Interviewer: Which surface of this bacterial nucleotidyltransferase does the nanobody cover?

The target is: MYKRGDREFVLDMLFACNKIMNYTKGLTYEDFKKNEMVIDAVTRNIEILGEASKSISDGLKNKYPEVGWKEIARTRDKIIHFYFGINLEIIWDIVIEDIPKLKTELEKIIKLEGWSL

The starting nanobody is: QVQLVESGGALVQPGGSLRLSCAASGFTVRSYFMRWYRQAPGKEREWVAGIFRSGGSTSYEDSVKGRFTISRDDARNTVYLQMNSLKPEDTAVYYCAARETGRWMLVDEYEYWGQGTQVTVSS

Designer: A mostly helical face, mixing charged and hydrophobic side chains. Every structure and binding effect here is computed rather than measured. Numbering runs sequentially along each chain, not by an antibody scheme. Each variant faces the reference, the best design so far.

Interviewer: The starting nanobody has no reliable pose, so its contacts are unknown. True or false: Arg99Leu/Trp104Lys, in CDR3, would boost affinity.

Designer: False; predicted affinity goes down. The pose stays uncertain, leaving no contacts to explain why.

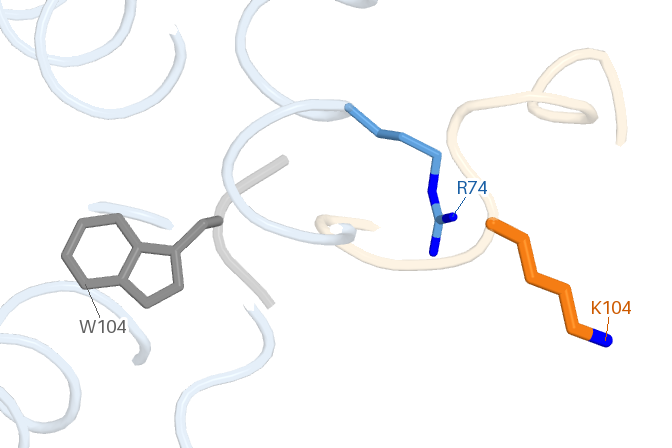
Trp104Lys near target Arg74, with the old binder overlaid on the new pose, the old side chain gray, the new orange and target residues blue. Throughout, dashed lines are the polar contacts of just the one model drawn; the text counts only contacts that most of the models share.

Interviewer: From the same start, classify binding with Phe52Tyr/Ser59Asp/Trp104Tyr, spanning CDR2 and CDR3, as increased, decreased or unchanged.

Designer: Decreased, in the prediction. All three add polarity, but without a settled pose the cause is unclear.

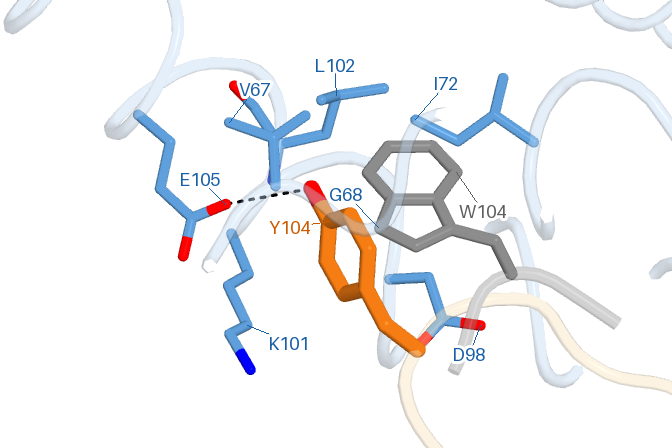
Trp104Tyr near target Val67, Ile72, Asp98 and Leu102, with the old binder overlaid on the new pose.

Interviewer: Is Arg35Ser, in CDR1, a gain or a loss?

Designer: Seemingly neither; a predicted wash. The small serine finds no lasting partner on the target, and the reference stays.

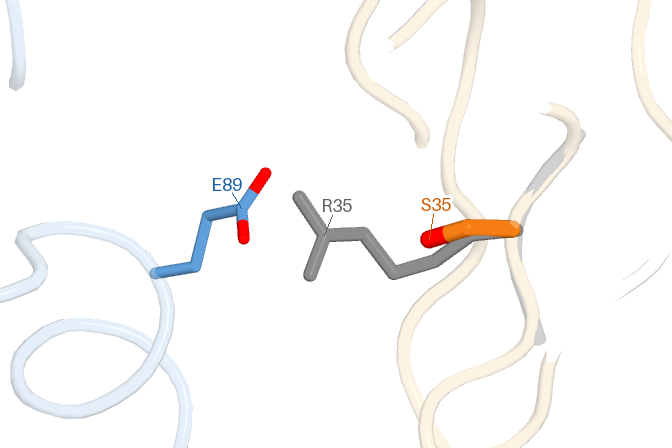
Arg35Ser near target Glu89.

Interviewer: Which better describes Arg53Lys/Ser54Asp, in CDR2: a stronger binder or a weaker one?

Designer: Neither; it is predicted to bind about equally. Its placement is still unresolved, and neither swap is kept.

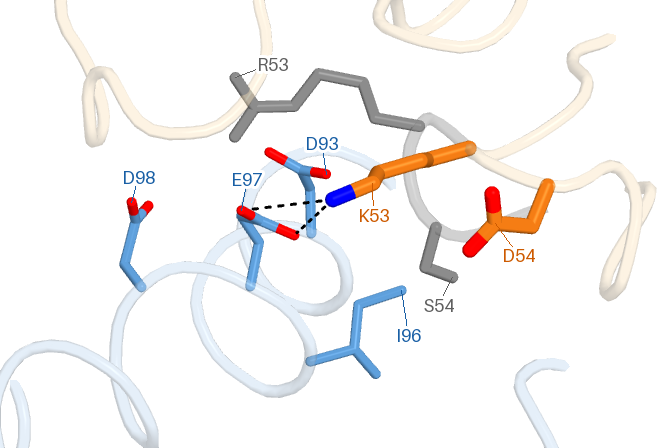
Arg53Lys/Ser54Asp near target Asp93, Ile96, Glu97 and Asp98.

Interviewer: True or false: Phe33Ile/Arg103Tyr, in CDR1 and CDR3, would improve on the start.

Designer: True, predicted affinity goes up, and this becomes the reference. A defined pose appears, with Ile33 against target Glu89 and Asp93. Tyr103 rests on target Val67 and Asp98 and hydrogen-bonds to the Val67 backbone. Its ring and hydroxyl may suit that site, though either swap could be responsible.

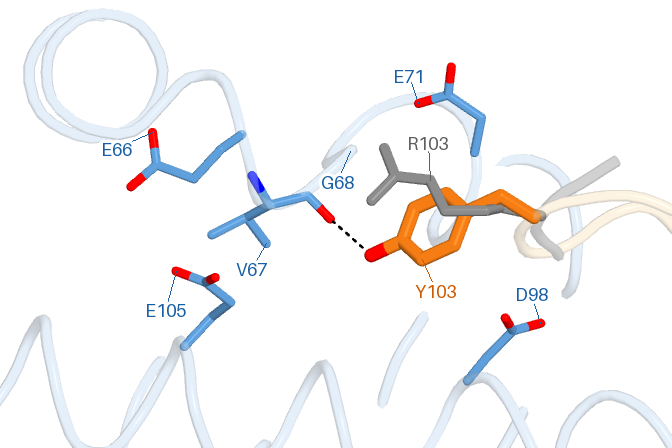
Arg103Tyr near target Val67, Gly68, Glu71 and Asp98.

Interviewer: In CDR3, Arg99 now forms a salt bridge with target Glu89, Thr101 hydrogen-bonds to target Asp93, and Leu106 touches target Ile79, Ile90 and Ile94, among others. How do you classify binding with Arg99Leu/Thr101Asn/Leu106Val?

Designer: Sharply decreased, as modelled, with no dependable pose. Losing a charge pair while shortening a hydrophobic side chain is a plausible cause, but the effects cannot be separated.

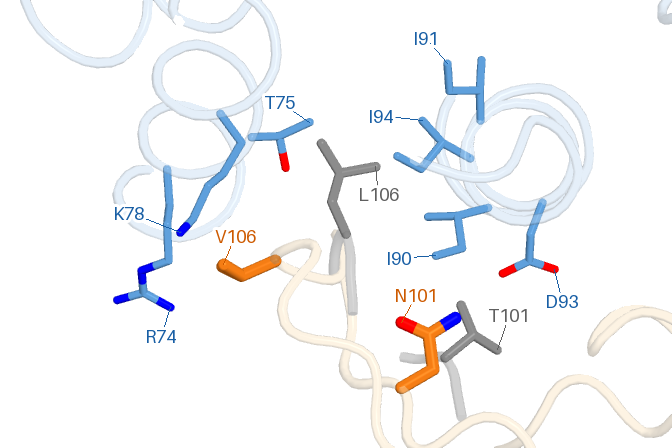
Thr101Asn/Leu106Val near target Lys78, Ile90, Asp93 and Ile94.

Interviewer: The binder's Trp104 sits in a pocket lined by target Leu49, Glu71, Ile72, Thr75, Ile94, Asp98, Ile99 and Leu102. Is Trp104Phe a gain or a loss?

Designer: A predicted gain, and the new reference. Phe104 keeps those neighbours except Thr75, and its backbone still bonds to target Asp98. Elsewhere, the binder's Arg53 gains a backbone hydrogen bond to target Asp93, while its Asp62 loses a salt bridge to target Lys34. The smaller ring may fit this largely hydrophobic pocket more comfortably.

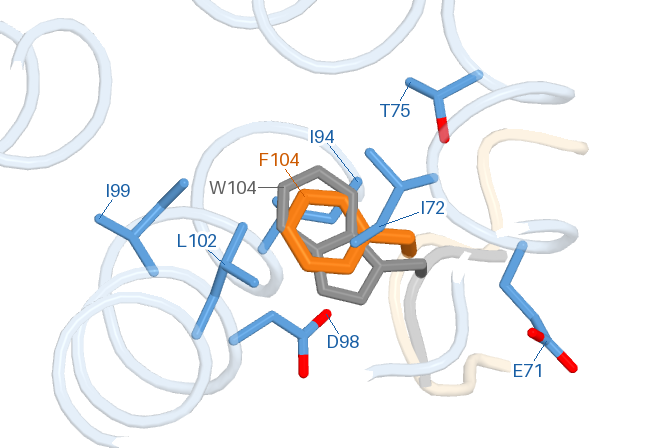
Trp104Phe among target Ile72, Ile94, Asp98, Ile99 and Leu102.

Interviewer: With Phe104 in that pocket and Ser54 hydrogen-bonded to target Glu97, is Ser54Glu/Phe104Lys stronger or weaker?

Designer: Far weaker, by prediction, and no longer clearly docked. Lysine probably pays to bury its charge, and glutamate may repel target Glu97.

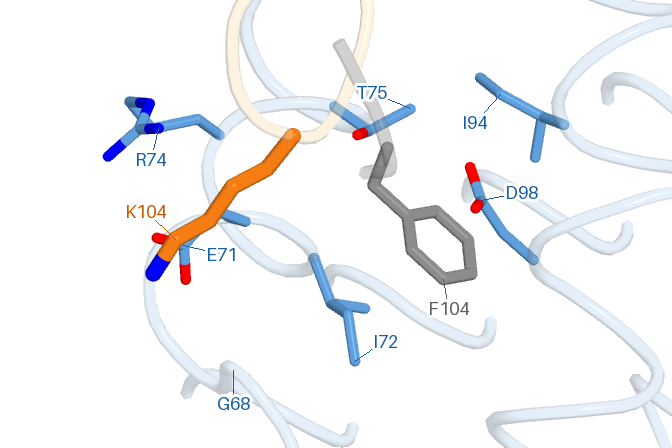
Phe104Lys, overlaid on the earlier pose, near target Glu71, Ile72, Ile94 and Asp98.

Interviewer: Leu106 lies against target Thr75, Lys78, Ile79 and Ile94. True or false: Leu106Tyr would boost affinity.

Designer: False; computed affinity goes down. Tyr106 reaches target Phe82 and Ile90 and makes a backbone hydrogen bond with Lys78, but leaves Thr75 and Ile94. The binder's Arg53 also loses its backbone bond to target Asp93. In this setting, the new contacts apparently do not repay the losses.

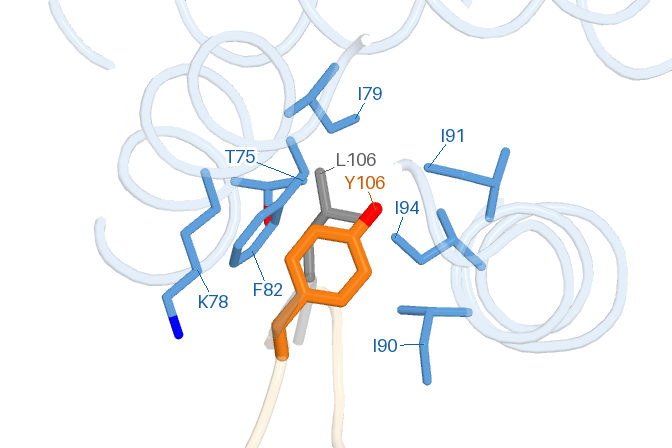
Leu106Tyr near target Thr75, Lys78, Ile79, Phe82 and Ile94.

Interviewer: Leu106 stays, then. The binder's Ser31 has no regular partner, and Arg35 forms a salt bridge with target Glu89. Classify binding with Ser31Asn/Arg35Lys/Leu106Tyr.

Designer: Increased, in the prediction, so all three enter the reference. Asn31 remains unengaged, while Lys35 keeps the bridge and also nestles against target Glu89. Tyr106 contacts target Lys78, Ile79, Phe82, Ile90 and Ile91 and hydrogen-bonds to the Asn87 backbone. The binder's Asp108 gains a bond to that asparagine too. Since the tyrosine alone fares worse, one or both CDR1 swaps seem to make the difference, perhaps by letting CDR3 settle differently.

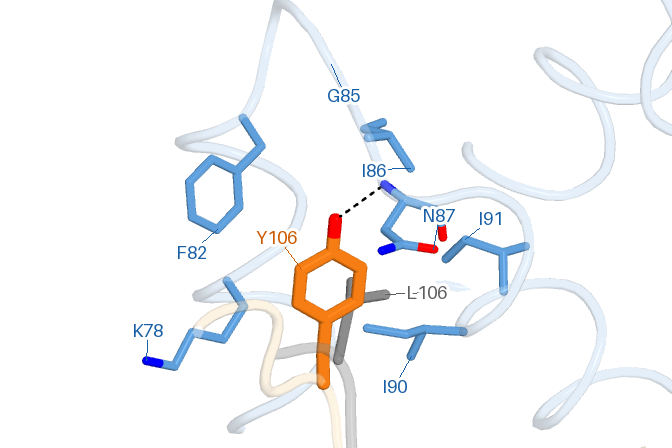
Leu106Tyr near target Lys78, Phe82, Asn87, Ile90 and Ile91.

Interviewer: Tyr106 holds that patch, Ile33 touches target Glu89 and Asp93, and Tyr103 bonds to target Val67. Is Ile33Leu/Tyr103Pro/Tyr106Ile a gain or a loss?

Designer: A large predicted loss. Leu33 retains only target Glu89, Pro103 merely grazes target Glu71 and Asp98, and Ile106 keeps just target Lys78 and Ile90. Removing both tyrosines likely costs packing as well as their bonds to the target backbone.

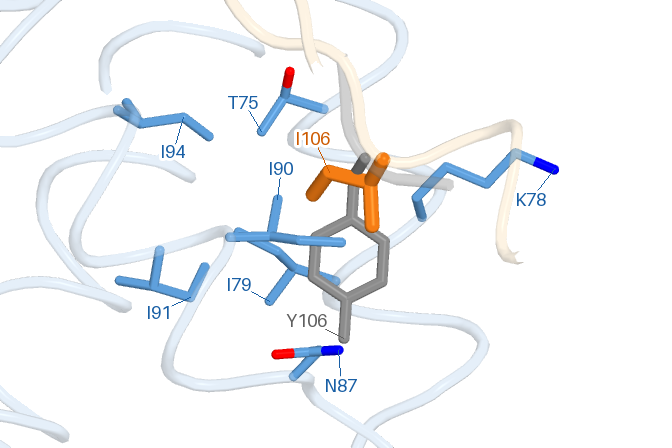
Tyr106Ile near target Lys78, Ile79, Asn87 and Ile90.

Interviewer: Starting from those same contacts, is Ile33Phe/Tyr103Lys/Tyr106Ile stronger or weaker?

Designer: Much weaker, as modelled. Phe33 touches only target Glu89, Ile106 moves to target Glu71 and Arg74, and Lys103 hardly meets target Glu71 and Asp98. A positive charge near those acids seems unable to make up for the lost contacts.

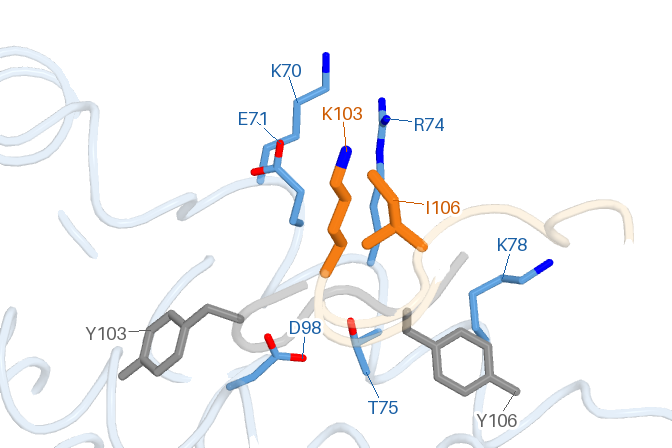
Tyr103Lys/Tyr106Ile near target Glu71, Arg74 and Asp98, with the old binder overlaid on the new pose.

Interviewer: In the reference, Ser54 only brushes target Glu97, Arg99 pairs with target Glu89, and Phe104 fills the pocket. True or false: Ser54Arg/Arg99Ser/Phe104Arg would boost affinity.

Designer: False; predicted affinity falls steeply, and no trustworthy pose remains. Removing a salt bridge and putting charge in the pocket could both contribute.

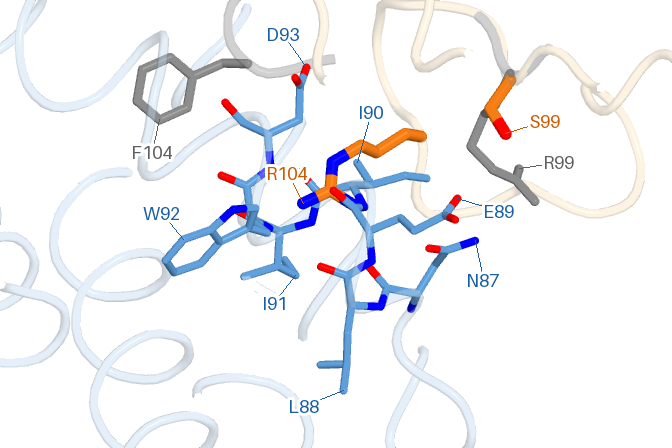
Arg99Ser/Phe104Arg, overlaid on the earlier pose, with target Asn87, Glu89, Ile90 and Asp93.

Interviewer: Ser57, in CDR2, skims target Trp92 and Ile96, and Thr101 bonds to target Asp93. Classify binding with Ser57Arg/Thr101Tyr/Phe104Trp, which also changes the pocket residue.

Designer: Greatly decreased, by prediction, with the placement uncertain. Tryptophan occupies the pocket in an earlier reference, so I suspect the added bulk at binder positions 57 or 101, though neither is isolated.

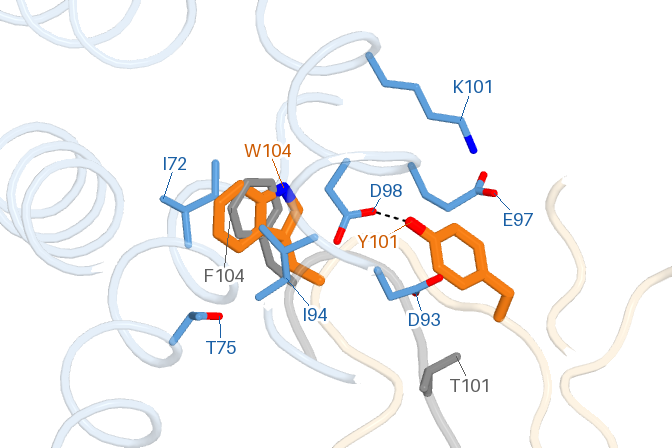
Thr101Tyr/Phe104Trp near target Ile72, Asp93, Ile94 and Asp98.

Interviewer: Arg99His/Tyr103Gln/Phe104Tyr changes the residues meeting target Glu89, Val67 and the pocket, respectively. A gain or a loss?

Designer: A heavy predicted loss, and the pose shifts. His99 touches target Ile90 but makes no salt bridge, and Gln103 scarcely reaches target Asp98. Tyr104 moves to target Val67 and Gly68, while the binder's Met105 takes up target Glu71, Ile72 and Ile94. The pocket may disfavor a hydroxyl, although the other swaps could also drive the shift.

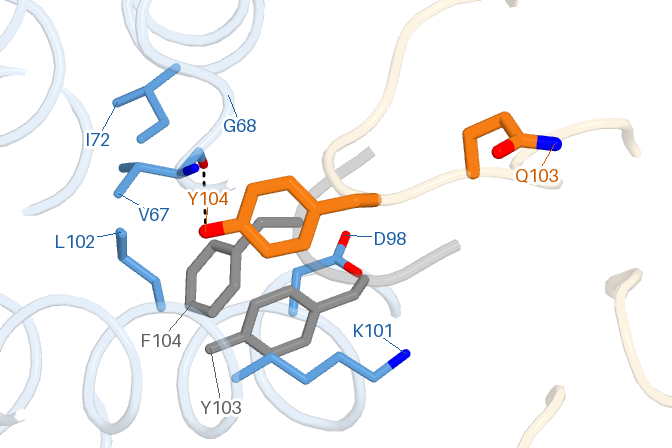
Tyr103Gln/Phe104Tyr near target Val67, Gly68 and Asp98, with the old binder overlaid on the new pose.

Interviewer: With Ser54 brushing target Glu97 and Tyr103 on target Val67 and Asp98, is Ser54Thr/Tyr103Pro stronger or weaker?

Designer: Far weaker, in the prediction. Thr54 gains a hydrogen bond to target Glu97, but Pro103 makes only glancing contact with target Glu71 and Asp98, and the binder's Arg53, Arg99 and Phe104 lose contacts. Proline is the likelier cause, since it removes tyrosine's bond and constrains the loop, but it is never tried alone.

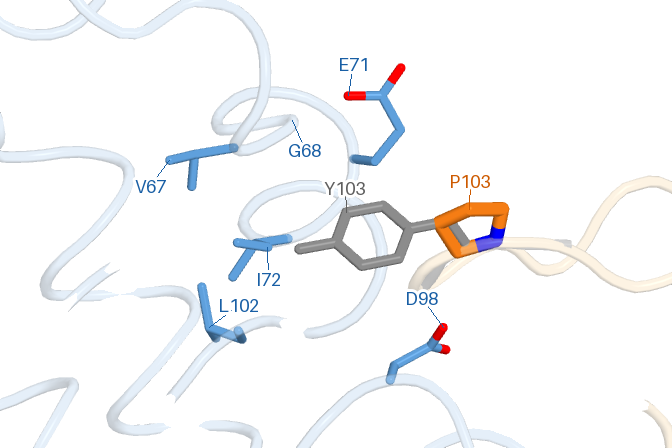
Tyr103Pro near target Val67, Glu71 and Asp98.

Interviewer: Which design comes out best overall?

Designer: Ser31Asn/Phe33Ile/Arg35Lys/Arg103Tyr/Trp104Phe/Leu106Tyr. It is predicted to bind far better than the start, with a confidently modelled interface.

Its sequence is: QVQLVESGGALVQPGGSLRLSCAASGFTVRNYIMKWYRQAPGKEREWVAGIFRSGGSTSYEDSVKGRFTISRDDARNTVYLQMNSLKPEDTAVYYCAARETGYFMYVDEYEYWGQGTQVTVSS

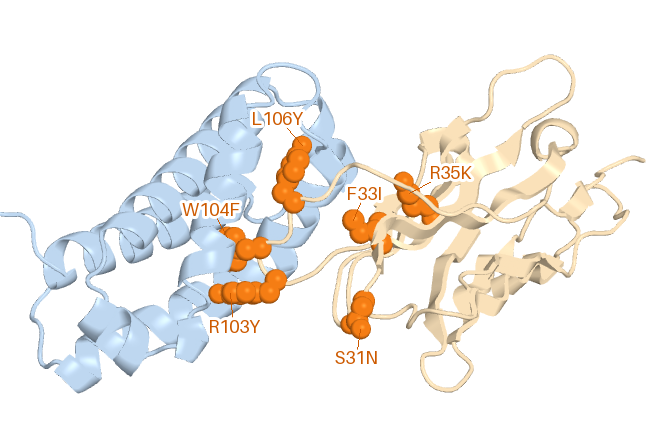
The whole final complex, with the target pale blue, the binder pale orange and side chains that differ from the start as orange spheres.

Interviewer: What does this target want from a binder?

Designer: The predictions favor an aromatic CDR3. Phenylalanine at 104 fills the hydrophobic pocket, and it is the only improvement shown by a single swap. Tyrosines at 103 and 106 pack on the target and hydrogen-bond to its backbone, though Tyr106 is favored only alongside Ser31Asn/Arg35Lys.

Around that core, they favor partners for the target's acids: Lys35 and Arg99 for target Glu89, Arg53 for target Asp93 and Asp98, and a compact Thr101 for target Asp93. The binder's Ile33 and Phe52 add packing, the latter against a patch including target Tyr29, Trp92 and Ile96.

The warnings come from combined swaps, so they are less certain: avoid charge or a hydroxyl at binder position 104, replacing Tyr103 with proline or a flexible polar side chain, crowding position 101, and giving up the Arg99 salt bridge.